Fitting a nanobody to a nuclear transport factor 2-like protein

A surface that mixes leucines and aromatic rings with polar amides sets a binder two tasks: to shield the nonpolar groups from water, and to find hydrogen-bond partners for any polar groups it buries along the way. A largely helical site on a nuclear transport factor 2-like protein from Comatulida posed this problem for a nanobody. The structures and binding effects described here, however plausible, were predicted and not measured.

The target sequence was: MTAANPDPSQLLAQQFTGYFYEKFQSNREQLAPLFEETSTMTFEGACFKGREQIMAKLMSLPMNMQRILSTADCQALDNTFFIVFIVGQVKSDDDHPHGFAETFLLKNVNGQISIMNSFFRLILHNV

The starting nanobody was: EVQLVESGGGLVQAGGSLGLSCSASGLKSLLLEMGWYRQAPGKQREFVARIFLFGQTAYADTVKGRFTISRDNAKNTVYLQMNSLKPEDTAVYYCSSIDLDDNEYWGQGTLVTVSS

A model of the two together, with the target as the first chain:
């Protein structure tokens, strides 16, 4: 008995998050082509617009940032736009791991995936 | 309507190299996985290599270090570079793909013959 086919966008999310976080850790500059001139990133409330500003922010983050675990959800809006929501833990140095949440709006143009929007937040203790 | 077309097969001497390509057309959905399988006469079809949308790869143990898979997403084309070929690599090589909707597609195959 096969279960109902999982949401096909979950497979896309698994492939995207695997790629993004691996490159972020090992070869972060290779993420630059994922962002367009019109892309926007909100990182801990600060806004970065365009590939140059976004990559400058990403490159400023600790190089030893390590994702310990994560889960991802994805919804296909249509064949072009996909929303990916990630919850996980991140650690650098000897600090206690911190939770994070991250959201991407992905755009597919003829097999080329770009990040149109992203949001990143650390999840610290209760507010 | 969806068609996968392999090319590049032929006769090559042992120790030689050969490159295969496979182009997909008629697609209605994003291809998440593209890959290669092979079938020698009288044997079952066996996995050779696959590549995911963002470039992660997997290889059969029998070809690791000798074969390299790559893809060009803009062209919906997958490639297989085969080096250090052995007579046991002789087979019909099939292109395959899986799209976002979990549909599986197969090409008609291209014959690779490796002579000793």
């Amino acid at each position: 008995m096969t279960a109902a086919n999982p949401d096909p966008s979950q497979l896309l999310a698994q492939q995207f998050t695997g790629y993004f976080y691996e490159k972020f850790q090992s070869n972060r500059e290779q993420l630059a082509p994922l962002f367009e001139e019109t892309s926007t990133m909100t990182f801990e409330g600060a806004c970065f617009k365009g590939r140059e500003q976004i990559m400058a922010k990403l490159m400023s983050l600790p190089m030893n940032m390590q994702r310990i675990l994560s889960t991802a959800d994805c919804q296909a809006l249509d064949n072009t736009f996909f929303i990916v929501f990630i919850v996980g833990q991140v650690k650098s140095d000897d600090d206690h791991p911190h939770g994070f949440a991250e959201t991407f709006l992905l755009k597919n143009v003829n097999g080329q995936i770009s990040i149109m929007n992203s949001f990143f937040r650390l999840i610290l203790h209760n507010v | 309507e969806v068609q996968l077309v392999e090319s590049g097969g032929g006769l090559v001497q042992a120790g030689g190299s050969l490159g295969l390509s496979c182009s997909a057309s008629g697609l209605k959905s994003l291809l998440l996985e593209m890959g290669w399988y092979r079938q020698a006469p009288g044997k079952q079809r066996e996995f050779v290599a696959r590549i995911f949308l963002f470039g992660q790869t997997a290889y059969a143990d029998t070809v690791k270090g000798r074969f390299t898979i790559s893809r060009d997403n803009a062209k919906n084309t997958v490639y297989l570079q085969m080096n250090s070929l052995k007579p046991e690599d002789t087979a019909v090589y099939y292109c395959s793909s899986i799209d976002l909707d979990d549909n599986e597609y197969w090409g008609q195959g291209t014959l690779v013959t490796v002579s000793s």

Residues are numbered sequentially along each chain, not by an antibody scheme. Each mutant was made from, and compared with, the working design, meaning the best design up to that point.

The first mutant carried L100R in the binder's CDR3 loop, where Leu100 lay against the target's Pro8 and Phe82. According to the prediction, the edit made the binder far worse at holding the target. No reliable bound structure emerged, but a charged group was probably ill suited to these nonpolar neighbors.

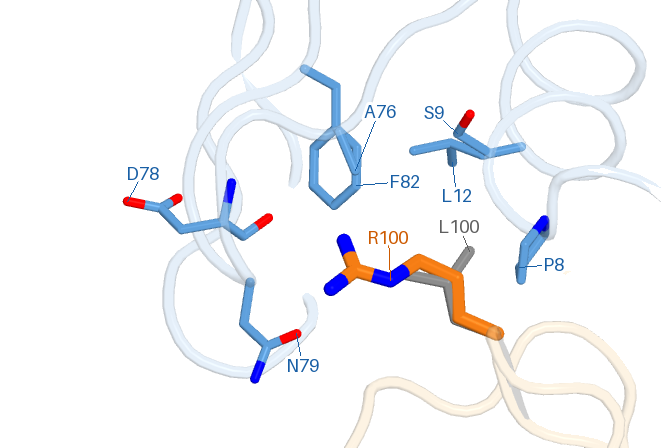
L100R is overlaid on the starting pose, with the old side chain gray, the new one orange and target residues, including Pro8 and Phe82, blue. Here and below, any dashes link polar atoms that lie close in one sampled model; the description keeps to bonds found in a majority of the models.

F54H altered CDR2, where Phe54 nestled among the target's Gln15, Phe16, Tyr19 and Ile113. The target was predicted to find this mutant a much looser partner. Its placement was uncertain, though the smaller, more polar histidine ring would plausibly fill that space less well.

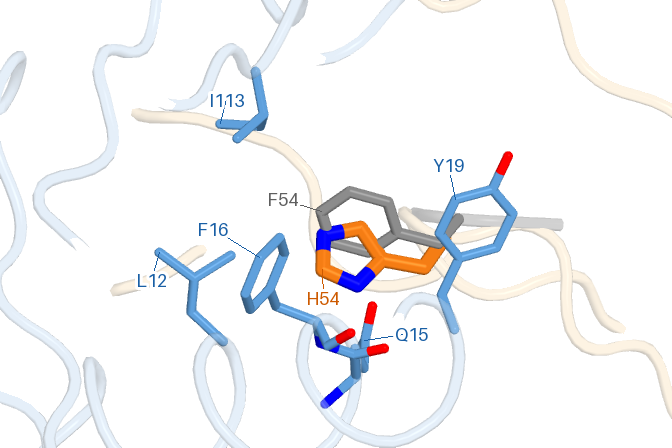
F54H is overlaid on the starting pose beside target Gln15, Phe16, Tyr19 and Ile113.

The next mutant combined F54H with L30V in CDR1, where Leu30 touched the target's Asn108. It was expected to fall far short of the working design in binding, and gave no dependable complex. Since F54H alone had done likewise, the valine could not be judged.

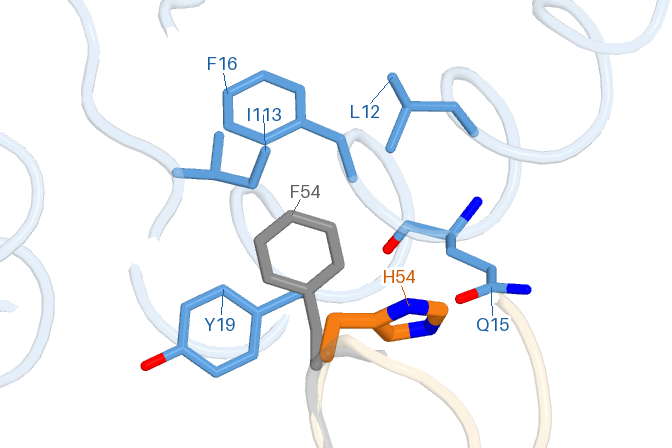
F54H from the double mutant is overlaid on the starting pose near target Phe16 and Tyr19.

L32F enlarged the binder's Leu32, a CDR1 residue that rested on the target's Leu12 and hydrogen-bonded through its own backbone to the target's Gln15. The predicted hold became far weaker. The ring's contacts could not be established, but its bulk may have displaced the loop.

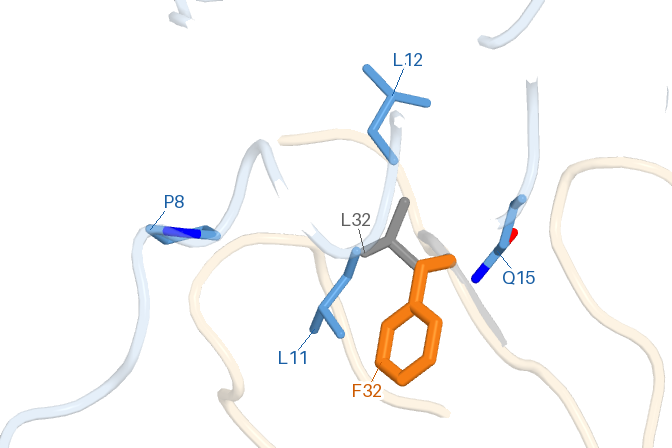
L32F is overlaid on the starting pose near target Leu12 and Gln15.

L32Y and F54I together changed the binder residues that met the target's Leu12 and its Phe16 and Tyr19 patch, respectively. The modelled result was a much looser partner. With no trustworthy structure and both positions altered, this mutant could not apportion the loss.

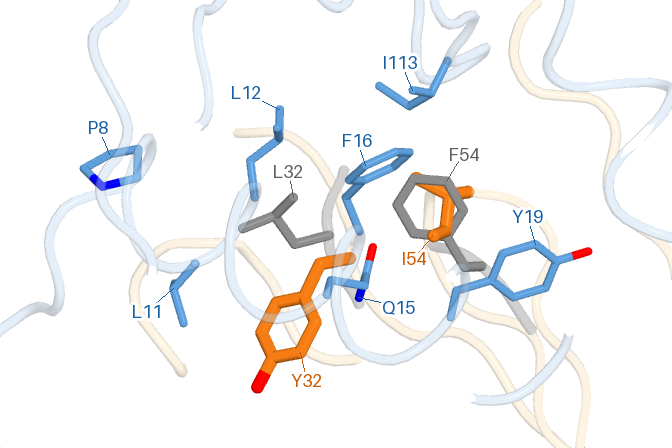
L32Y and F54I are shown with target Leu12, Gln15, Phe16 and Tyr19.

L30F put a ring in place of the binder leucine beside the target's Asn108. Given this edit, binding was expected to fall well below that of the working design. The mutant could not be placed with confidence; perhaps the rigid ring needed more room than was available.

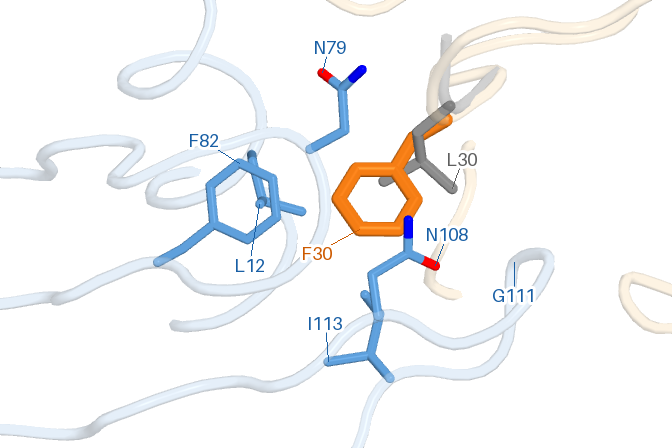
L30F is overlaid on the starting pose near target Phe82 and Asn108.

L32I was paired with L53I in CDR2, where Leu53 touched the target's Ile113 and, like Leu32, made a backbone hydrogen bond to the target's Gln15. The pair was predicted to weaken the hold, though less severely than the preceding edits. The bound geometry remained unclear. Isoleucine matches leucine in size but branches nearer the backbone, so shape probably mattered at one or both positions.

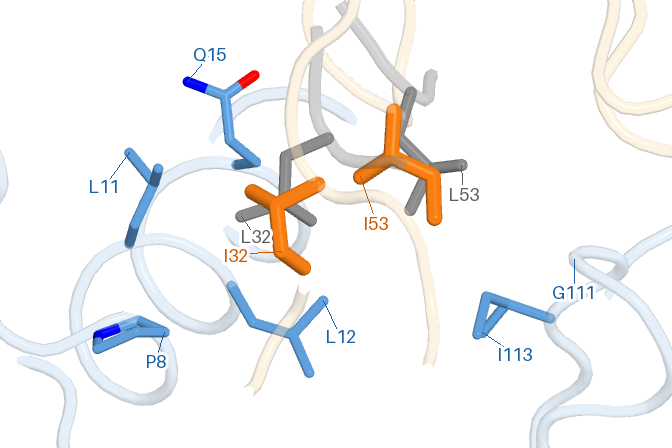
L32I and L53I are shown with target Leu12, Gln15 and Ile113.

L30P again replaced the binder's contact with the target's Asn108. The target was predicted to find this a far looser partner. No convincing complex resulted, but proline, which shortens the side chain's reach and restricts the backbone, may have distorted CDR1.

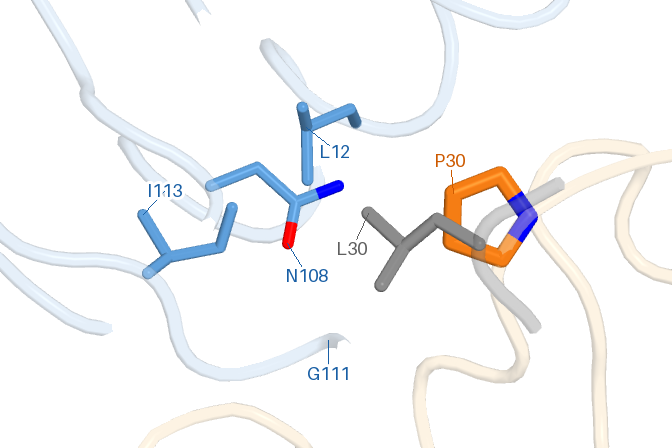
L30P is shown with target Leu12, Asn108 and Ile113.

F54Y added a hydroxyl to the binder ring lying against the target's Phe16 and Tyr19. The mutant was expected to bind far less well than the working design. Its contacts were unresolved, but the hydroxyl may have lacked either room or a hydrogen-bond partner.

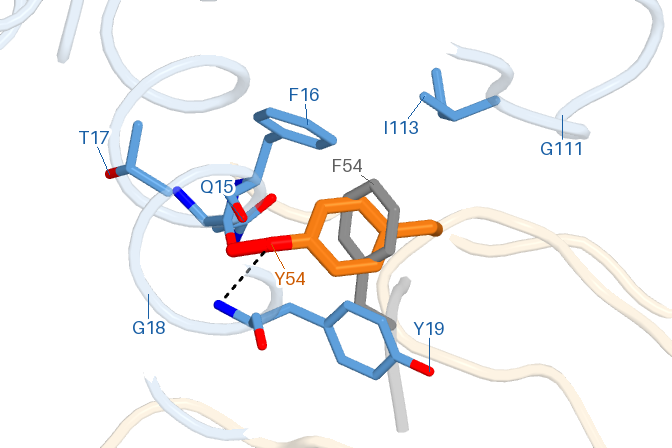
F54Y is shown with target Gln15, Phe16, Tyr19 and Ile113.

L30E and L100P replaced the binder leucines that touched the target's Asn108 and its Pro8 and Phe82, respectively. According to the prediction, the binder became much worse at holding the target, and it had no settled pose. The new charge, the constrained backbone or both could have been responsible.

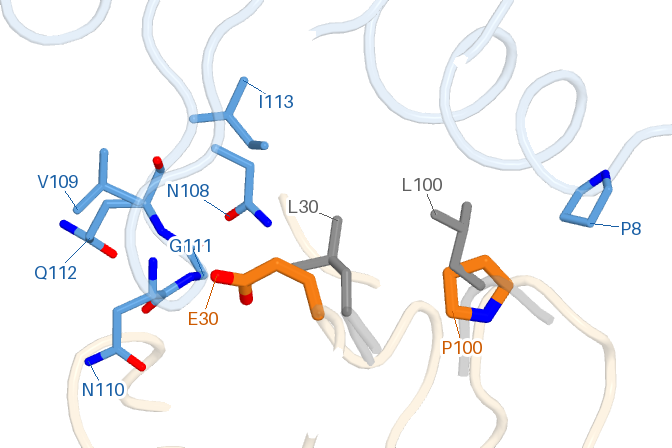
L30E and L100P are overlaid on the starting pose near target Asn108 and Pro8.

L32M offered the target's Leu12 an unbranched side chain in place of leucine. The computed result was a far looser partner, with no reliable contacts to inspect. Methionine is also nonpolar, so, taken with the other edits here, this suggested a need for leucine's particular shape. The starting sequence remained the working design.

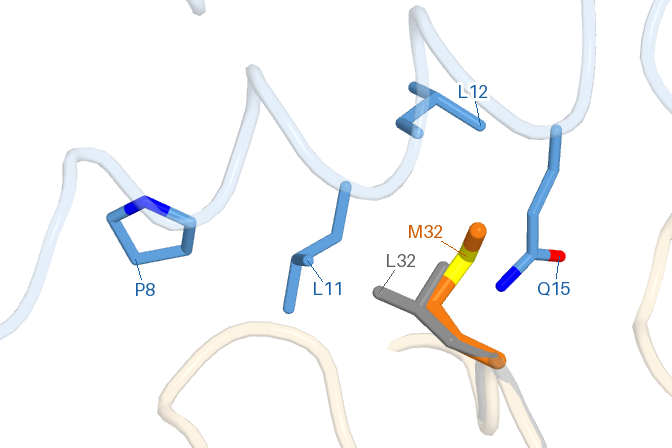
L32M is overlaid on the starting pose near target Leu11, Leu12 and Gln15.

I98Y changed a CDR3 isoleucine that had no consistent contact with the target. The mutant was expected to surpass the working design in binding, and took its place. Tyr98 lay against the target's Pro8 and Leu11, so the longer side chain apparently reached nonpolar surface that isoleucine had missed.

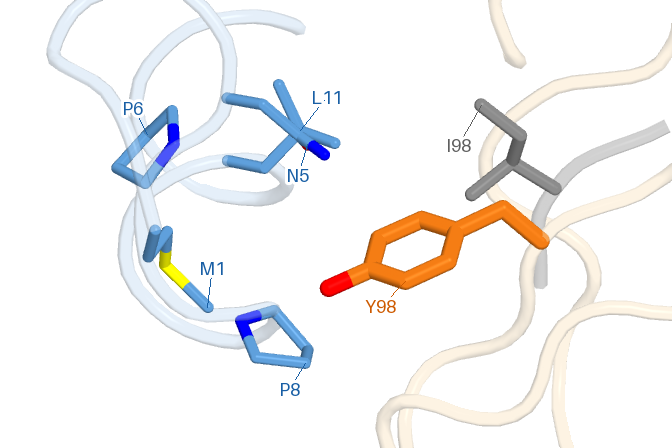
I98Y is shown with target Pro6, Pro8 and Leu11.

L100F enlarged the binder leucine that met the target's Pro8 and Phe82. The target was predicted to find this a tighter partner, and the edit was kept alongside I98Y. Phe100 retained those neighbors and added the target's Ser9, Leu12 and Ala76, probably filling the space between helix and strands more completely, without arginine's charge. Elsewhere, the binder's Leu30 shifted from the target's Asn108 to Phe82, and the binder's Ala74 met the target's Gln112.

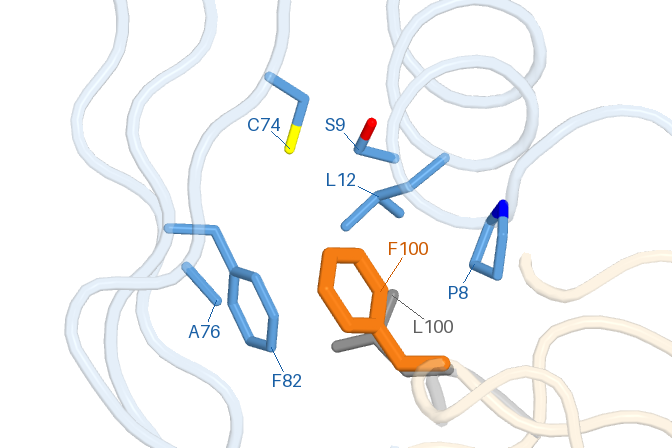
L100F is shown with target Pro8, Ser9, Leu12, Ala76 and Phe82.

Y98L replaced the binder's Tyr98, which by now hydrogen-bonded to the backbone of the target's Pro6 as well as covering Pro8 and Leu11. The predicted hold weakened, and tyrosine stayed. Leu98 only grazed Leu11; like the original isoleucine, it seemed too short, and it had no hydroxyl to offer.

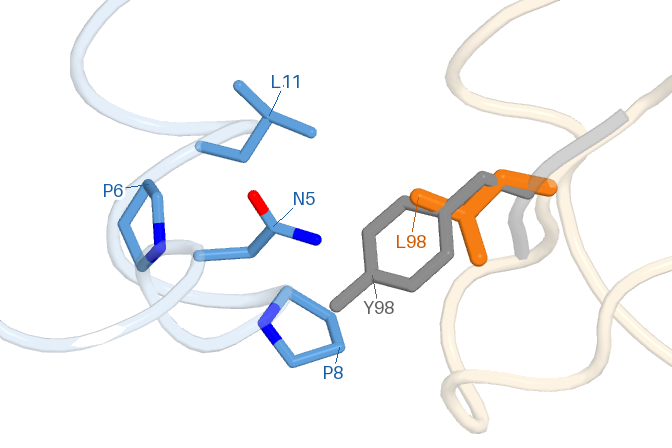
Y98L is shown with target Pro6, Pro8 and Leu11.

F54I, now on its own, removed the binder ring from among the target's Gln15, Phe16, Tyr19 and Ile113. Binding was expected to fall far short of the working design's, and no credible complex was found. With histidine and tyrosine also disfavored, the position appeared to need a ring that was both large and wholly nonpolar.

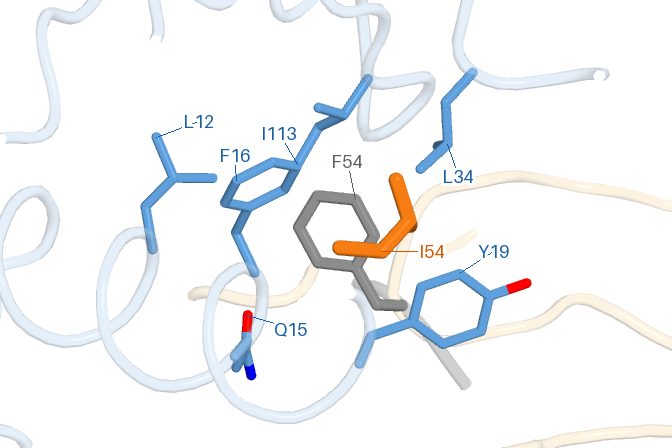
F54I is shown with target Gln15, Phe16, Tyr19 and Ile113.

F52T and D102G trimmed the binder's Phe52, which leaned on the target's Gln15, and its Asp102, which touched the target's Pro8. The mutant was predicted to be a tighter partner and became the working design. Thr52 still met Gln15, while Gly102 only brushed Pro8. The binder's Leu30, Glu33 and Leu53 gained contacts with the target's Asn108, Leu11 and Gly111, respectively. In exchange, Leu30 left the target's Leu12, Leu53 lost its backbone hydrogen bond to Gln15, and the binder's Ala74 left Gln112. Smaller residues may have let the loops resettle, but the contacts did not clearly explain the gain, and neither edit could be credited alone.

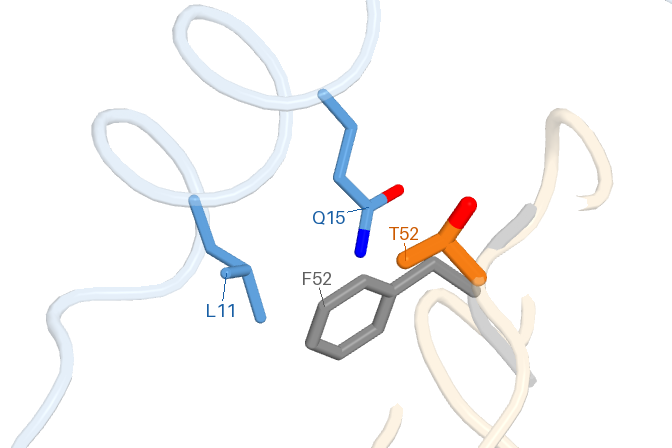
F52T is shown with target Leu11 and Gln15.

Y98L was tried in this new background, where the binder's Tyr98 touched the target's Met1, Pro6, Pro8 and Leu11 and kept its bond to the Pro6 backbone. According to the prediction, the edit again made the binder worse at holding the target. Only a glancing contact with Leu11 survived, supporting the inference that tyrosine's reach mattered.

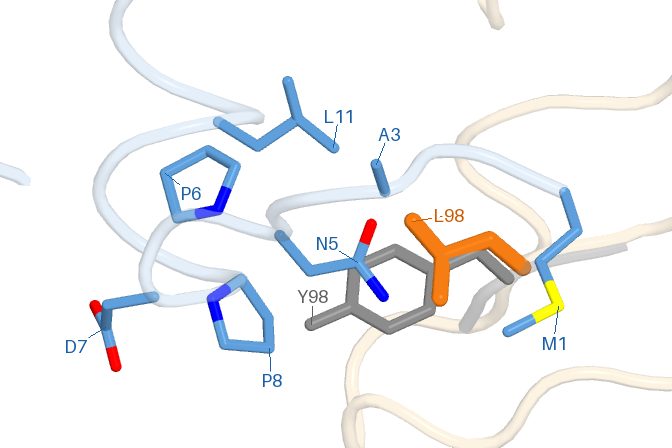
Y98L is shown with target Met1, Pro6, Pro8 and Leu11.

L53R replaced the binder leucine lying against the target's Gly111 and Ile113. The mutant was expected to fall short of the working design in binding, and was not kept. Arg53 preserved both contacts and hydrogen-bonded to the Gly111 backbone, but the binder's framework residue Asn73 lost its own bond and contact there. The binder's Leu30 also moved from the target's Asn108 to Leu12. Arginine probably just traded one hydrogen bond for another while bringing charge near a nonpolar surface.

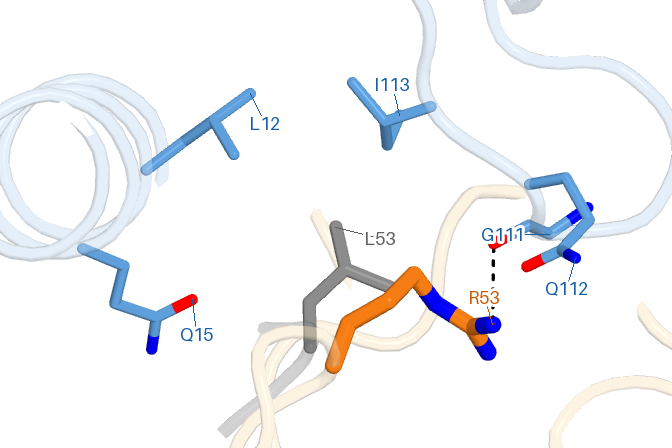
L53R is shown with target Gly111, Gln112 and Ile113.

The best design overall therefore carried F52T, I98Y, L100F and D102G. Its interface was modelled with confidence, and it was predicted to bind far better than the starting nanobody.

Its sequence was: EVQLVESGGGLVQAGGSLGLSCSASGLKSLLLEMGWYRQAPGKQREFVARITLFGQTAYADTVKGRFTISRDNAKNTVYLQMNSLKPEDTAVYYCSSYDFDGNEYWGQGTLVTVSS

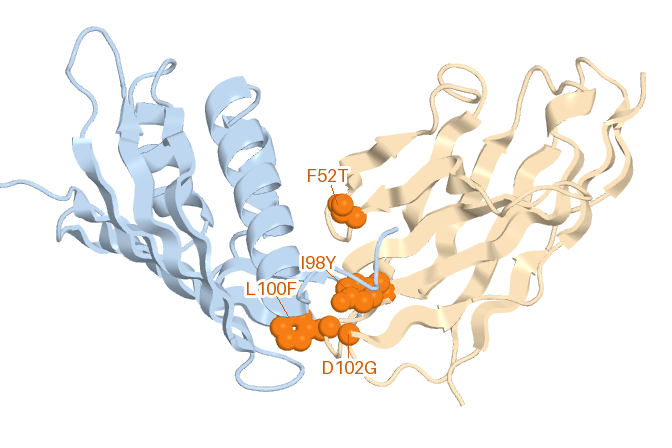
The final complex is shown with the target pale blue, the binder pale orange and the side chains that differ from the start as orange spheres.

Against this target, the predictions favored an interface carried by well-fitted aromatic residues. Binder position 54 preferred phenylalanine against the target's Phe16, Tyr19 and Ile113; position 100 preferred phenylalanine among Pro8, Leu12 and Phe82; and position 98 preferred tyrosine, covering Pro8 and Leu11 while bonding to the Pro6 backbone. Leucine was the best residue tried at binder positions 30, 32 and 53, and the smaller Thr52 and Gly102 were favored as a pair. Hydrogen bonds bordered this core, joining the binder's Leu32 and Gln56 to the target's Gln15, its Lys28 to the target's Asn79 and its Asn73 to the target's Gly111.

The predictions argued against arginine at binder positions 53 and 100, polarity or loss of the ring at 54, a shorter aliphatic residue at 98, and reshaping the leucines at 30 and 32. They favored preserving those close fits and extending CDR3 over the neighboring nonpolar surface.